The target is a WYL domain-containing protein from an unclassified Streptomyces.

Target sequence: QGRLQPDHGASRVDGDARRAVVRLKAPLAEAARLVPPSAGVLEAESAESCRLSAGASSLDELSVHVLMMGIDFEVIEPPGLTVVLREARDRLTRALDGP

Starting minibinder: PNSYFVFIGVPAELTPEVKEAILSYVKELLEGGEYGYMSREELEEQLAYYKKQFEEFKAQEDPDEEVIKLYEEIIKLFEEKLQ

Backbone model:
Amino acid sequence: QGRLQPDHGASRVDGDARRAVVRLKAPLAEAARLVPPSAGVLEAESAESCRLSAGASSLDELSVHVLMMGIDFEVIEPPGLTVVLREARDRLTRALDGP
Amino acid sequence: PNSYFVFIGVPAELTPEVKEAILSYVKELLEGGEYGYMSREELEEQLAYYKKQFEEFKAQEDPDEEVIKLYEEIIKLFEEKLQ
Repeated sequence: QGRLQPDHGASRVDGDARRAVVRLKAPLAEAARLVPPSAGVLEAESAESCRLSAGASSLDELSVHVLMMGIDFEVIEPPGLTVVLREARDRLTRALDGP
Repeated sequence: PNSYFVFIGVPAELTPEVKEAILSYVKELLEGGEYGYMSREELEEQLAYYKKQFEEFKAQEDPDEEVIKLYEEIIKLFEEKLQ
């Protein structure tokens, strides 16, 4: 089922195991052009940063969505997303450089 | 559909910097670059979102007055665009 849920914002609570908060290091307008609506809700934090509260069916899927936005970011929660991202970094290192 | 625009959250308390970022973005979105590709359906979806968020916010104990004013301004901007 494609994601596309126009009313996904309305039912954002569904168990929390697959939610994350990340800080995007960009102004609100820039982040808003790059964050698809299905990703979650974007909230300005300062002139140069936003928080994205996002959900997906898995942390692996979330990591892909965050990376594809092309914005420098920090993981606020959960620690499992940091683990997934580090594993992805290791796979990329092997793909590009080898062990 | 991929054409829908991301929803912007309004925090429960505002700094002037954040208030201005939100309003500036909403105004730019609506005037738009004559664009953002927002159809009437997308405008209605955004308006419904802000109305729902505002009703939920107003239901809180002692809601912050500046946040109330921001919601009212955002809703007014979308309503004016839809007429």

All structures and outcomes below come from a prediction model, and real binding may differ.

## Step 1: Positions 21 and 52

In the binder, Ala21 was changed to Lys and Lys52 to Thr. Ala21, in the first helix, had grazed target Leu28, while Lys52 had no lasting contact. This form was predicted to grip the target far less tightly than the starting design, and could not be placed reliably. A charge beside the greasy Leu28 may have been costly.

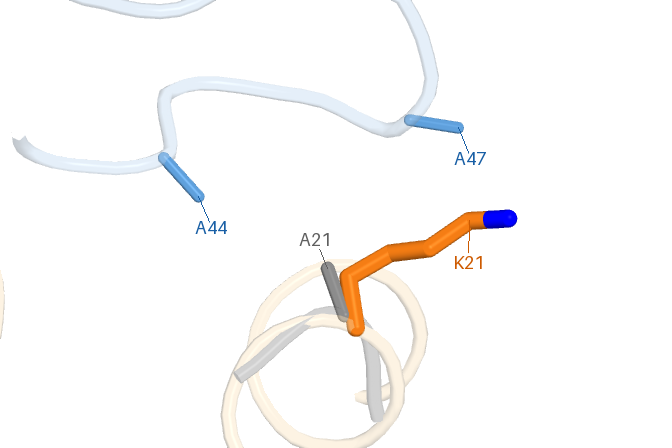
Ala21 to Lys near target Ala44 and Ala47, with the old side chain gray, the new one orange and target residues blue. Here and below, any dashes link polar atoms that lie close in one sampled model; the text counts only contacts that most of the models share.

## Step 2: Position 28

Binder Glu28, a first-helix residue with no regular target contact, was changed to Ala. The model suggested that recognition was about the same, and the starting design stayed. Alanine made no contact either, so this side chain probably mattered little.

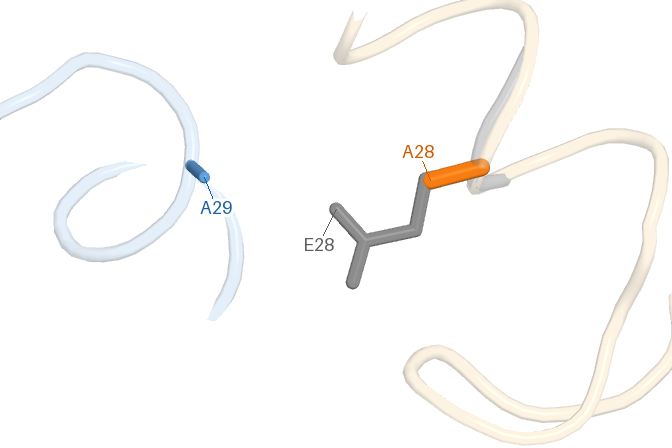
Binder Glu28 to Ala, with target Ala29.

## Step 3: Positions 4, 17, 18 and 49

The changes were Tyr4 to Arg, Glu17 to Arg, Val18 to Ala and Tyr49 to Asp. Glu17 had touched target Ser46 and hydrogen-bonded to the Ala47 backbone, and Val18 had rested on target Ala44 and Glu45. The tyrosines had brushed target Pro37 and Val41, respectively.

Together the changes compromised predicted affinity. Arg17 lay against Ala47 without the hydrogen bond, Ala18 reached only Ala44, and Asp49 left Val41. These losses may have added up.

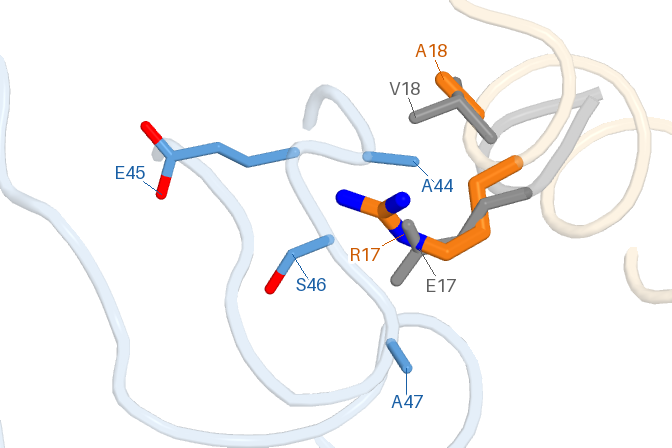
Val18 to Ala and Glu17 to Arg, beside target Ala44 through Ala47.

## Step 4: Positions 17 and 25

Glu17, the hydrogen-bond partner of target Ala47, became Gln, and Tyr25, which covered target Leu28, Ala29 and Ala32, became Arg. The modelled grip was looser than the starting design's. The binder shifted, and Arg25 hydrogen-bonded to the backbone of target Ala32 and Val35. Those bonds apparently did not repay the lost Ala47 bond and nonpolar cover.

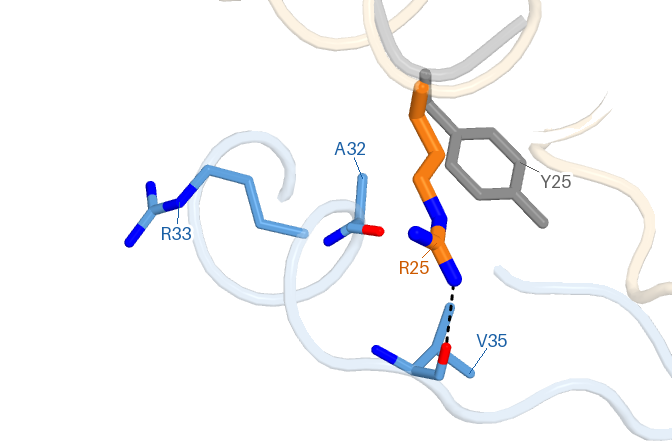
Tyr25 to Arg near target Ala32, Arg33 and Val35, with the old binder overlaid on the new pose.

## Step 5: Positions 4, 5, 7 and 17

This step changed Tyr4 to Met, Phe5 to Trp, Phe7 to Trp and Glu17 to Tyr. The first two had skimmed target Pro37, Phe7 had paired its backbone with target Leu42, and Glu17 had bonded to Ala47.

The model indicated poorer recognition. Trp7 kept the pairing and reached target Val41, but Tyr17 lacked the hydrogen bond and binder Pro11 left target Glu43, which may have outweighed the gain.

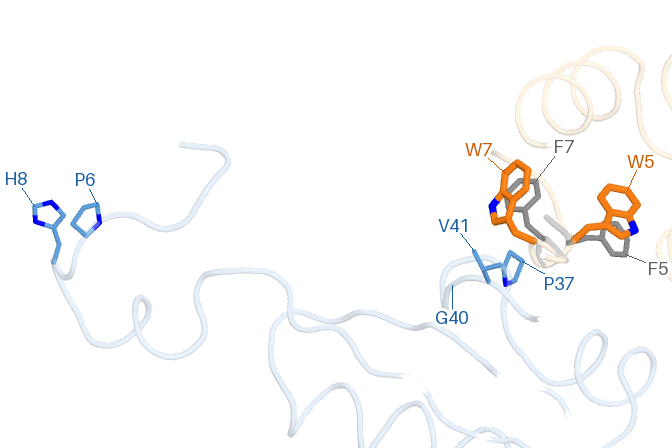
Phe7 to Trp and Phe5 to Trp, with target Pro37, Gly40 and Val41 among the residues drawn.

## Step 6: Position 10

Val10, a binder loop residue with no persistent target contact, was changed to Ile. This boosted predicted affinity and gave a new best design so far. Ile10 also stayed off the target, while binder Val18 gained target Ser46 and binder Val6 lost Leu42. The contacts leave the benefit unexplained, though the extra carbon may have helped settle the loop.

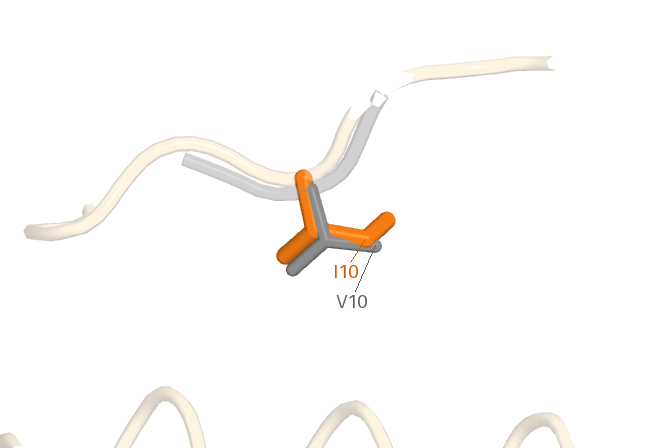
Binder Val10 to Ile, with no target residue close enough to draw.

## Step 7: Positions 3 and 17

On the Ile10 design, Ser3 became Trp and Glu17 became Ser. Ser3 had lightly touched target Pro37, and Glu17 had bonded to the Ala47 backbone. This form was expected to hold the target far less tightly. Tryptophan added no real contact, and serine was probably too short to keep the bond.

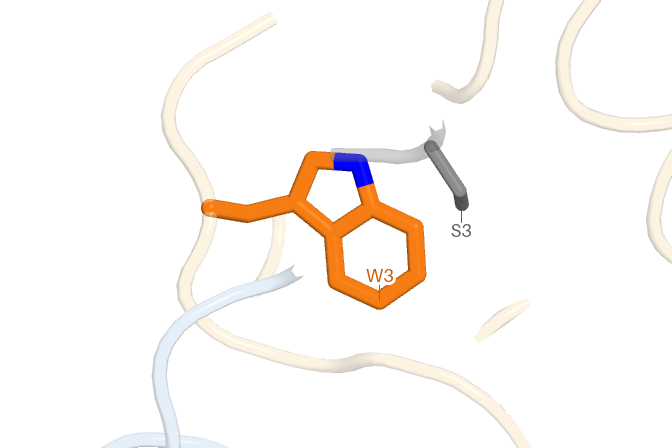
Binder Ser3 to Trp, with the old binder overlaid on the new pose and no target residue nearby.

## Step 8: Positions 8, 11, 17 and 25

The changes were Ile8 to Trp, Pro11 to Trp, Glu17 to Arg and Tyr25 to Ile. On the target, the old residues had met Leu28 and Leu42 (Ile8), Glu43 (Pro11), Ala47 (Glu17), and Leu28, Ala29 and Ala32 (Tyr25). The model suggested severely hindered recognition and found no dependable arrangement. Two bulky tryptophans may have crowded the interface, but no change could be singled out.

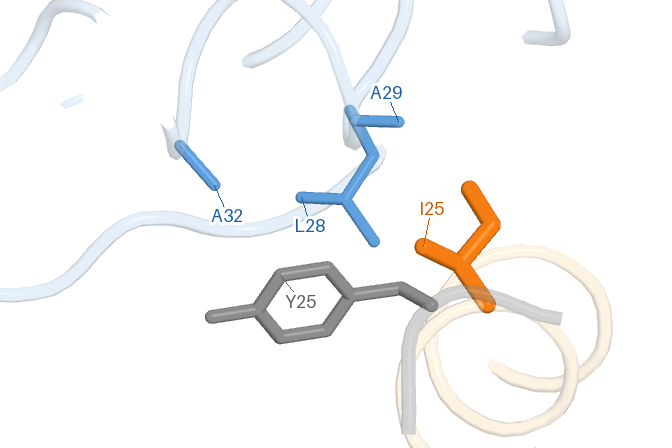
Tyr25 to Ile, overlaid on the earlier pose beside target Leu28, Ala29 and Ala32.

## Step 9: Positions 9, 35, 49 and 52

Gly9 became Tyr, Tyr35 became Gln, Tyr49 became Leu and Lys52 became Met. Gly9 had paired with the backbone of target Leu42, and Tyr35 had bonded to the Ala29 backbone and touched Arg33. Tyr49 had grazed target Val41, and Lys52 had stood clear.

Predicted affinity fell steeply against the best design so far, leaving the binder's position uncertain. Possibly a ring could not fit where glycine had let the backbones approach.

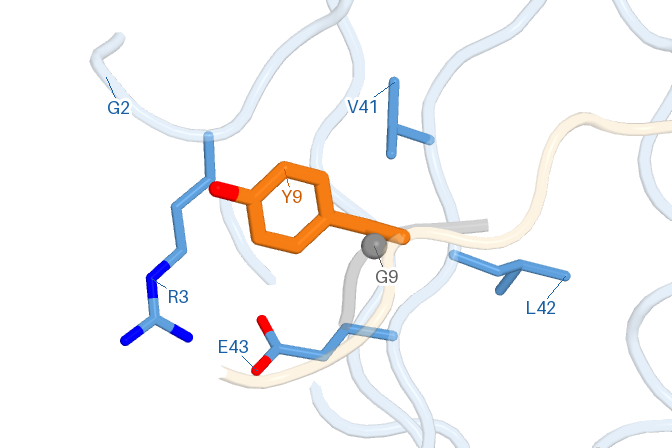
Gly9 to Tyr, with target Val41, Leu42 and Glu43 among the residues drawn.

## Step 10: Positions 5 and 56

Phe5, in faint contact with target Pro37, became Tyr, and Glu56, which had no regular contact, became Pro. This form gripped less tightly in the model. The binder shifted, though neither new residue added a contact. Proline, lacking a backbone NH, may have disturbed the binder's second helix.

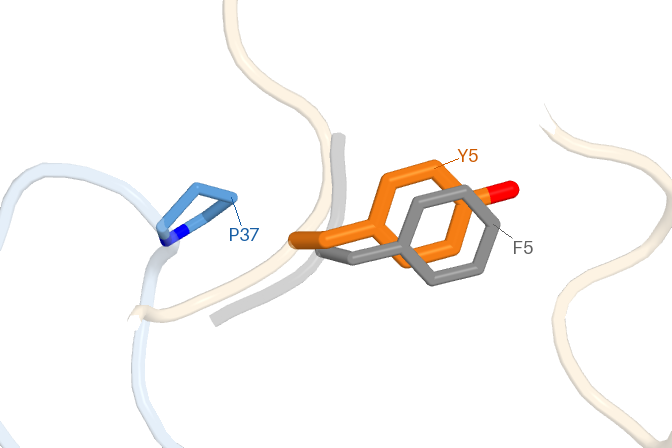
Phe5 to Tyr, beside target Pro37.

## Step 11: Position 8

Binder Ile8, nestled against target Leu28 and Leu42, was changed to Asn. The model suggested that this alone greatly hindered recognition, and it produced no trustworthy complex. The two leucines probably need a hydrocarbon partner, since burying a polar amide there would cost it its bonds to water.

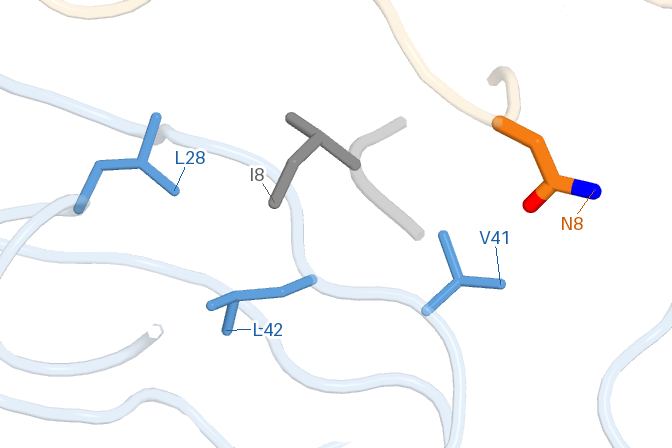
Ile8 to Asn, overlaid on the earlier pose near target Leu28, Val41 and Leu42.

## Step 12: Positions 5, 11, 45 and 52

The binder changes were Phe5 to Tyr, Pro11 to Val, Glu45 to Phe and Lys52 to Arg. Phe5 had brushed target Pro37 and Pro11 had rested on target Glu43; the others had no lasting contacts. Computed affinity dropped sharply, with no convincing placement. Losing proline may have loosened the loop, though the cause remained unclear.

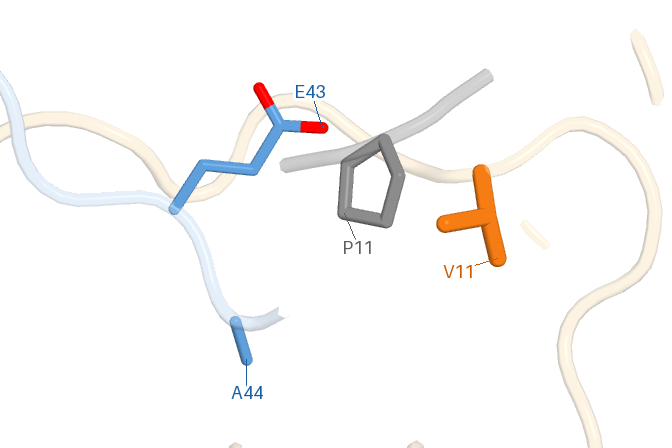
Pro11 to Val, overlaid on the earlier pose by target Glu43 and Ala44.

## Step 13: Positions 1 and 21

Pro1, which was free of the target, became Ser, and Ala21, which only just reached target Leu28, became Ile. This form was predicted to grip more tightly than the Ile10 design, and both changes were carried forward.

Ile21 pressed against target Leu28 and Ser46, and binder Val6 regained Leu42, although Val18 lost Ala44 and Ser46. A larger nonpolar side chain plausibly filled space that alanine had left and lysine had not suited, but it was never tested without Ser1.

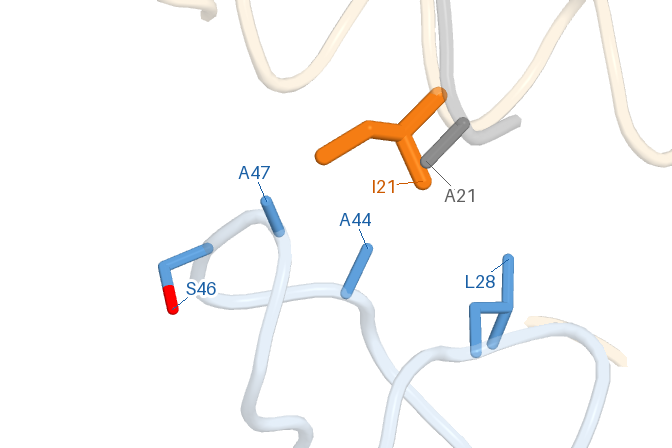
Ala21 to Ile, among target Leu28, Ala44, Ser46 and Ala47.

## Step 14: Positions 4 and 25

Tyr4, by then resting on target Pro36 and Pro37, became Thr, and Tyr25, over target Leu28, Ala29 and Ala32, became Met. The model indicated much poorer recognition than for the best design so far. Met25 kept those partners, but Thr4 made only glancing contact, and binder Val6 lost target Ala32, Pro37 and Leu42. Either ring may have helped seat the binder's opening segment.

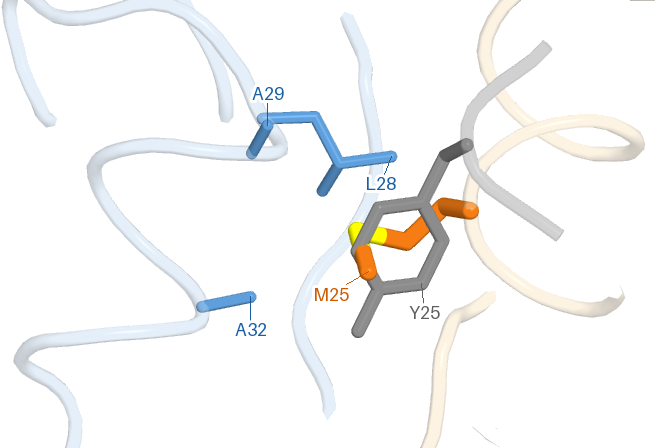
Tyr25 to Met, against target Leu28, Ala29 and Ala32.

## Step 15: Positions 7, 49, 51 and 60

This step changed Phe7 to Gln, Tyr49 to Trp, Lys51 to Arg and Gln60 to Lys. Phe7 had paired with the backbone of target Leu42, Tyr49 had skimmed Val41, and the others had no sustained contact. The combination raised predicted affinity and became the best design so far.

Gln7 kept the pairing, and both it and Trp49 lay against target Val41, while a few contacts elsewhere lapsed. Fuller cover of that valine may have helped, though Trp7 had also reached it in step 5 without an overall gain.

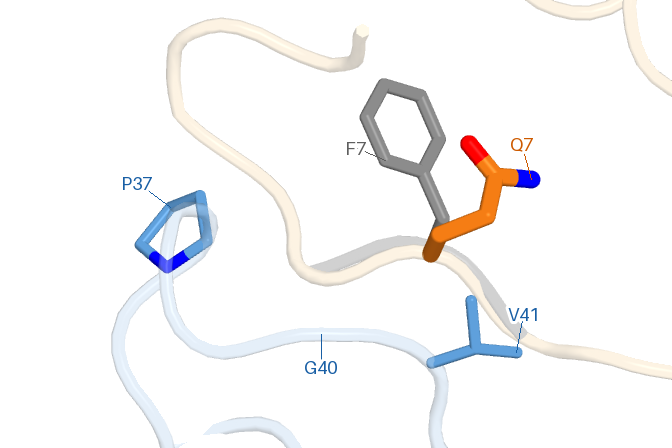
Phe7 to Gln, near target Pro37, Gly40 and Val41.

## Step 16: Positions 35 and 45

Binder Tyr35 became Phe and binder Glu45 became Asp; neither had a regular target contact at this stage. The modelled grip was about as tight, so the previous design stayed. Phe35 touched target Arg33, apparently to little effect, and Asp45 made no contact.

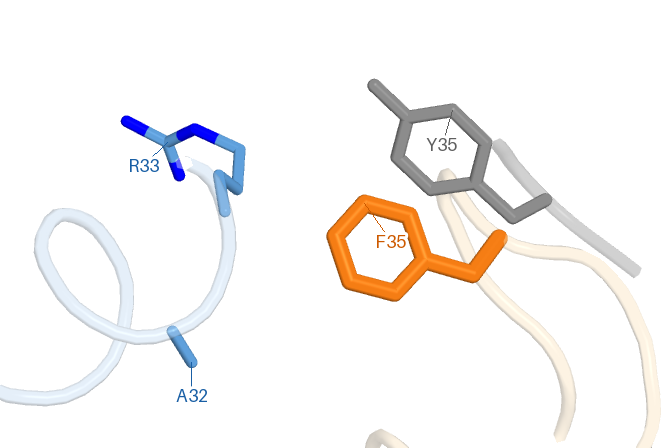
Tyr35 to Phe, near target Ala32 and Arg33.

## The resulting design

The overall best came from step 15 and carried Ser1, Gln7, Ile10, Ile21, Trp49, Arg51 and Lys60. It was predicted to bind far better than the starting design, with a confidently modelled interface.

Final sequence: SNSYFVQIGIPAELTPEVKEIILSYVKELLEGGEYGYMSREELEEQLAWYRKQFEEFKAKEDPDEEVIKLYEEIIKLFEEKLQ

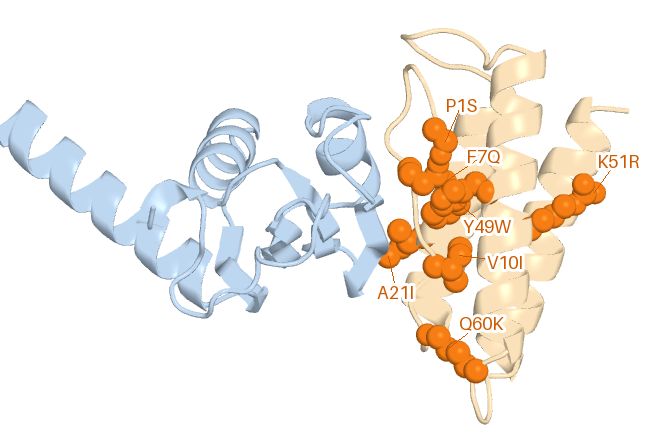
The final complex, with the target pale blue, the binder pale orange and changed side chains as orange spheres.

The predictions favor a binder that pairs with the target's strand at Leu42 through the backbone of positions 7 and 9, and covers the neighboring nonpolar surface. Binder Ile8 met target Leu28 and Leu42, Val6 met Ala32, Pro37 and Leu42, and Val18 met Ala44. The favored design also placed branched, nonpolar Ile21 against target Leu28 and Ala47, aromatic Tyr25 over Leu28, Ala29 and Ala32, and Gln7 and Trp49 on Val41. Isoleucine was preferred to valine at position 10 despite lying off the interface.

The clearest thing to avoid is a polar residue such as Asn at position 8. With less certainty, because these changes came in groups, the predictions also disfavor bulk at 9, charge at 21, proline in the second helix, and replacing Tyr4, Pro11, Glu17 or Tyr25.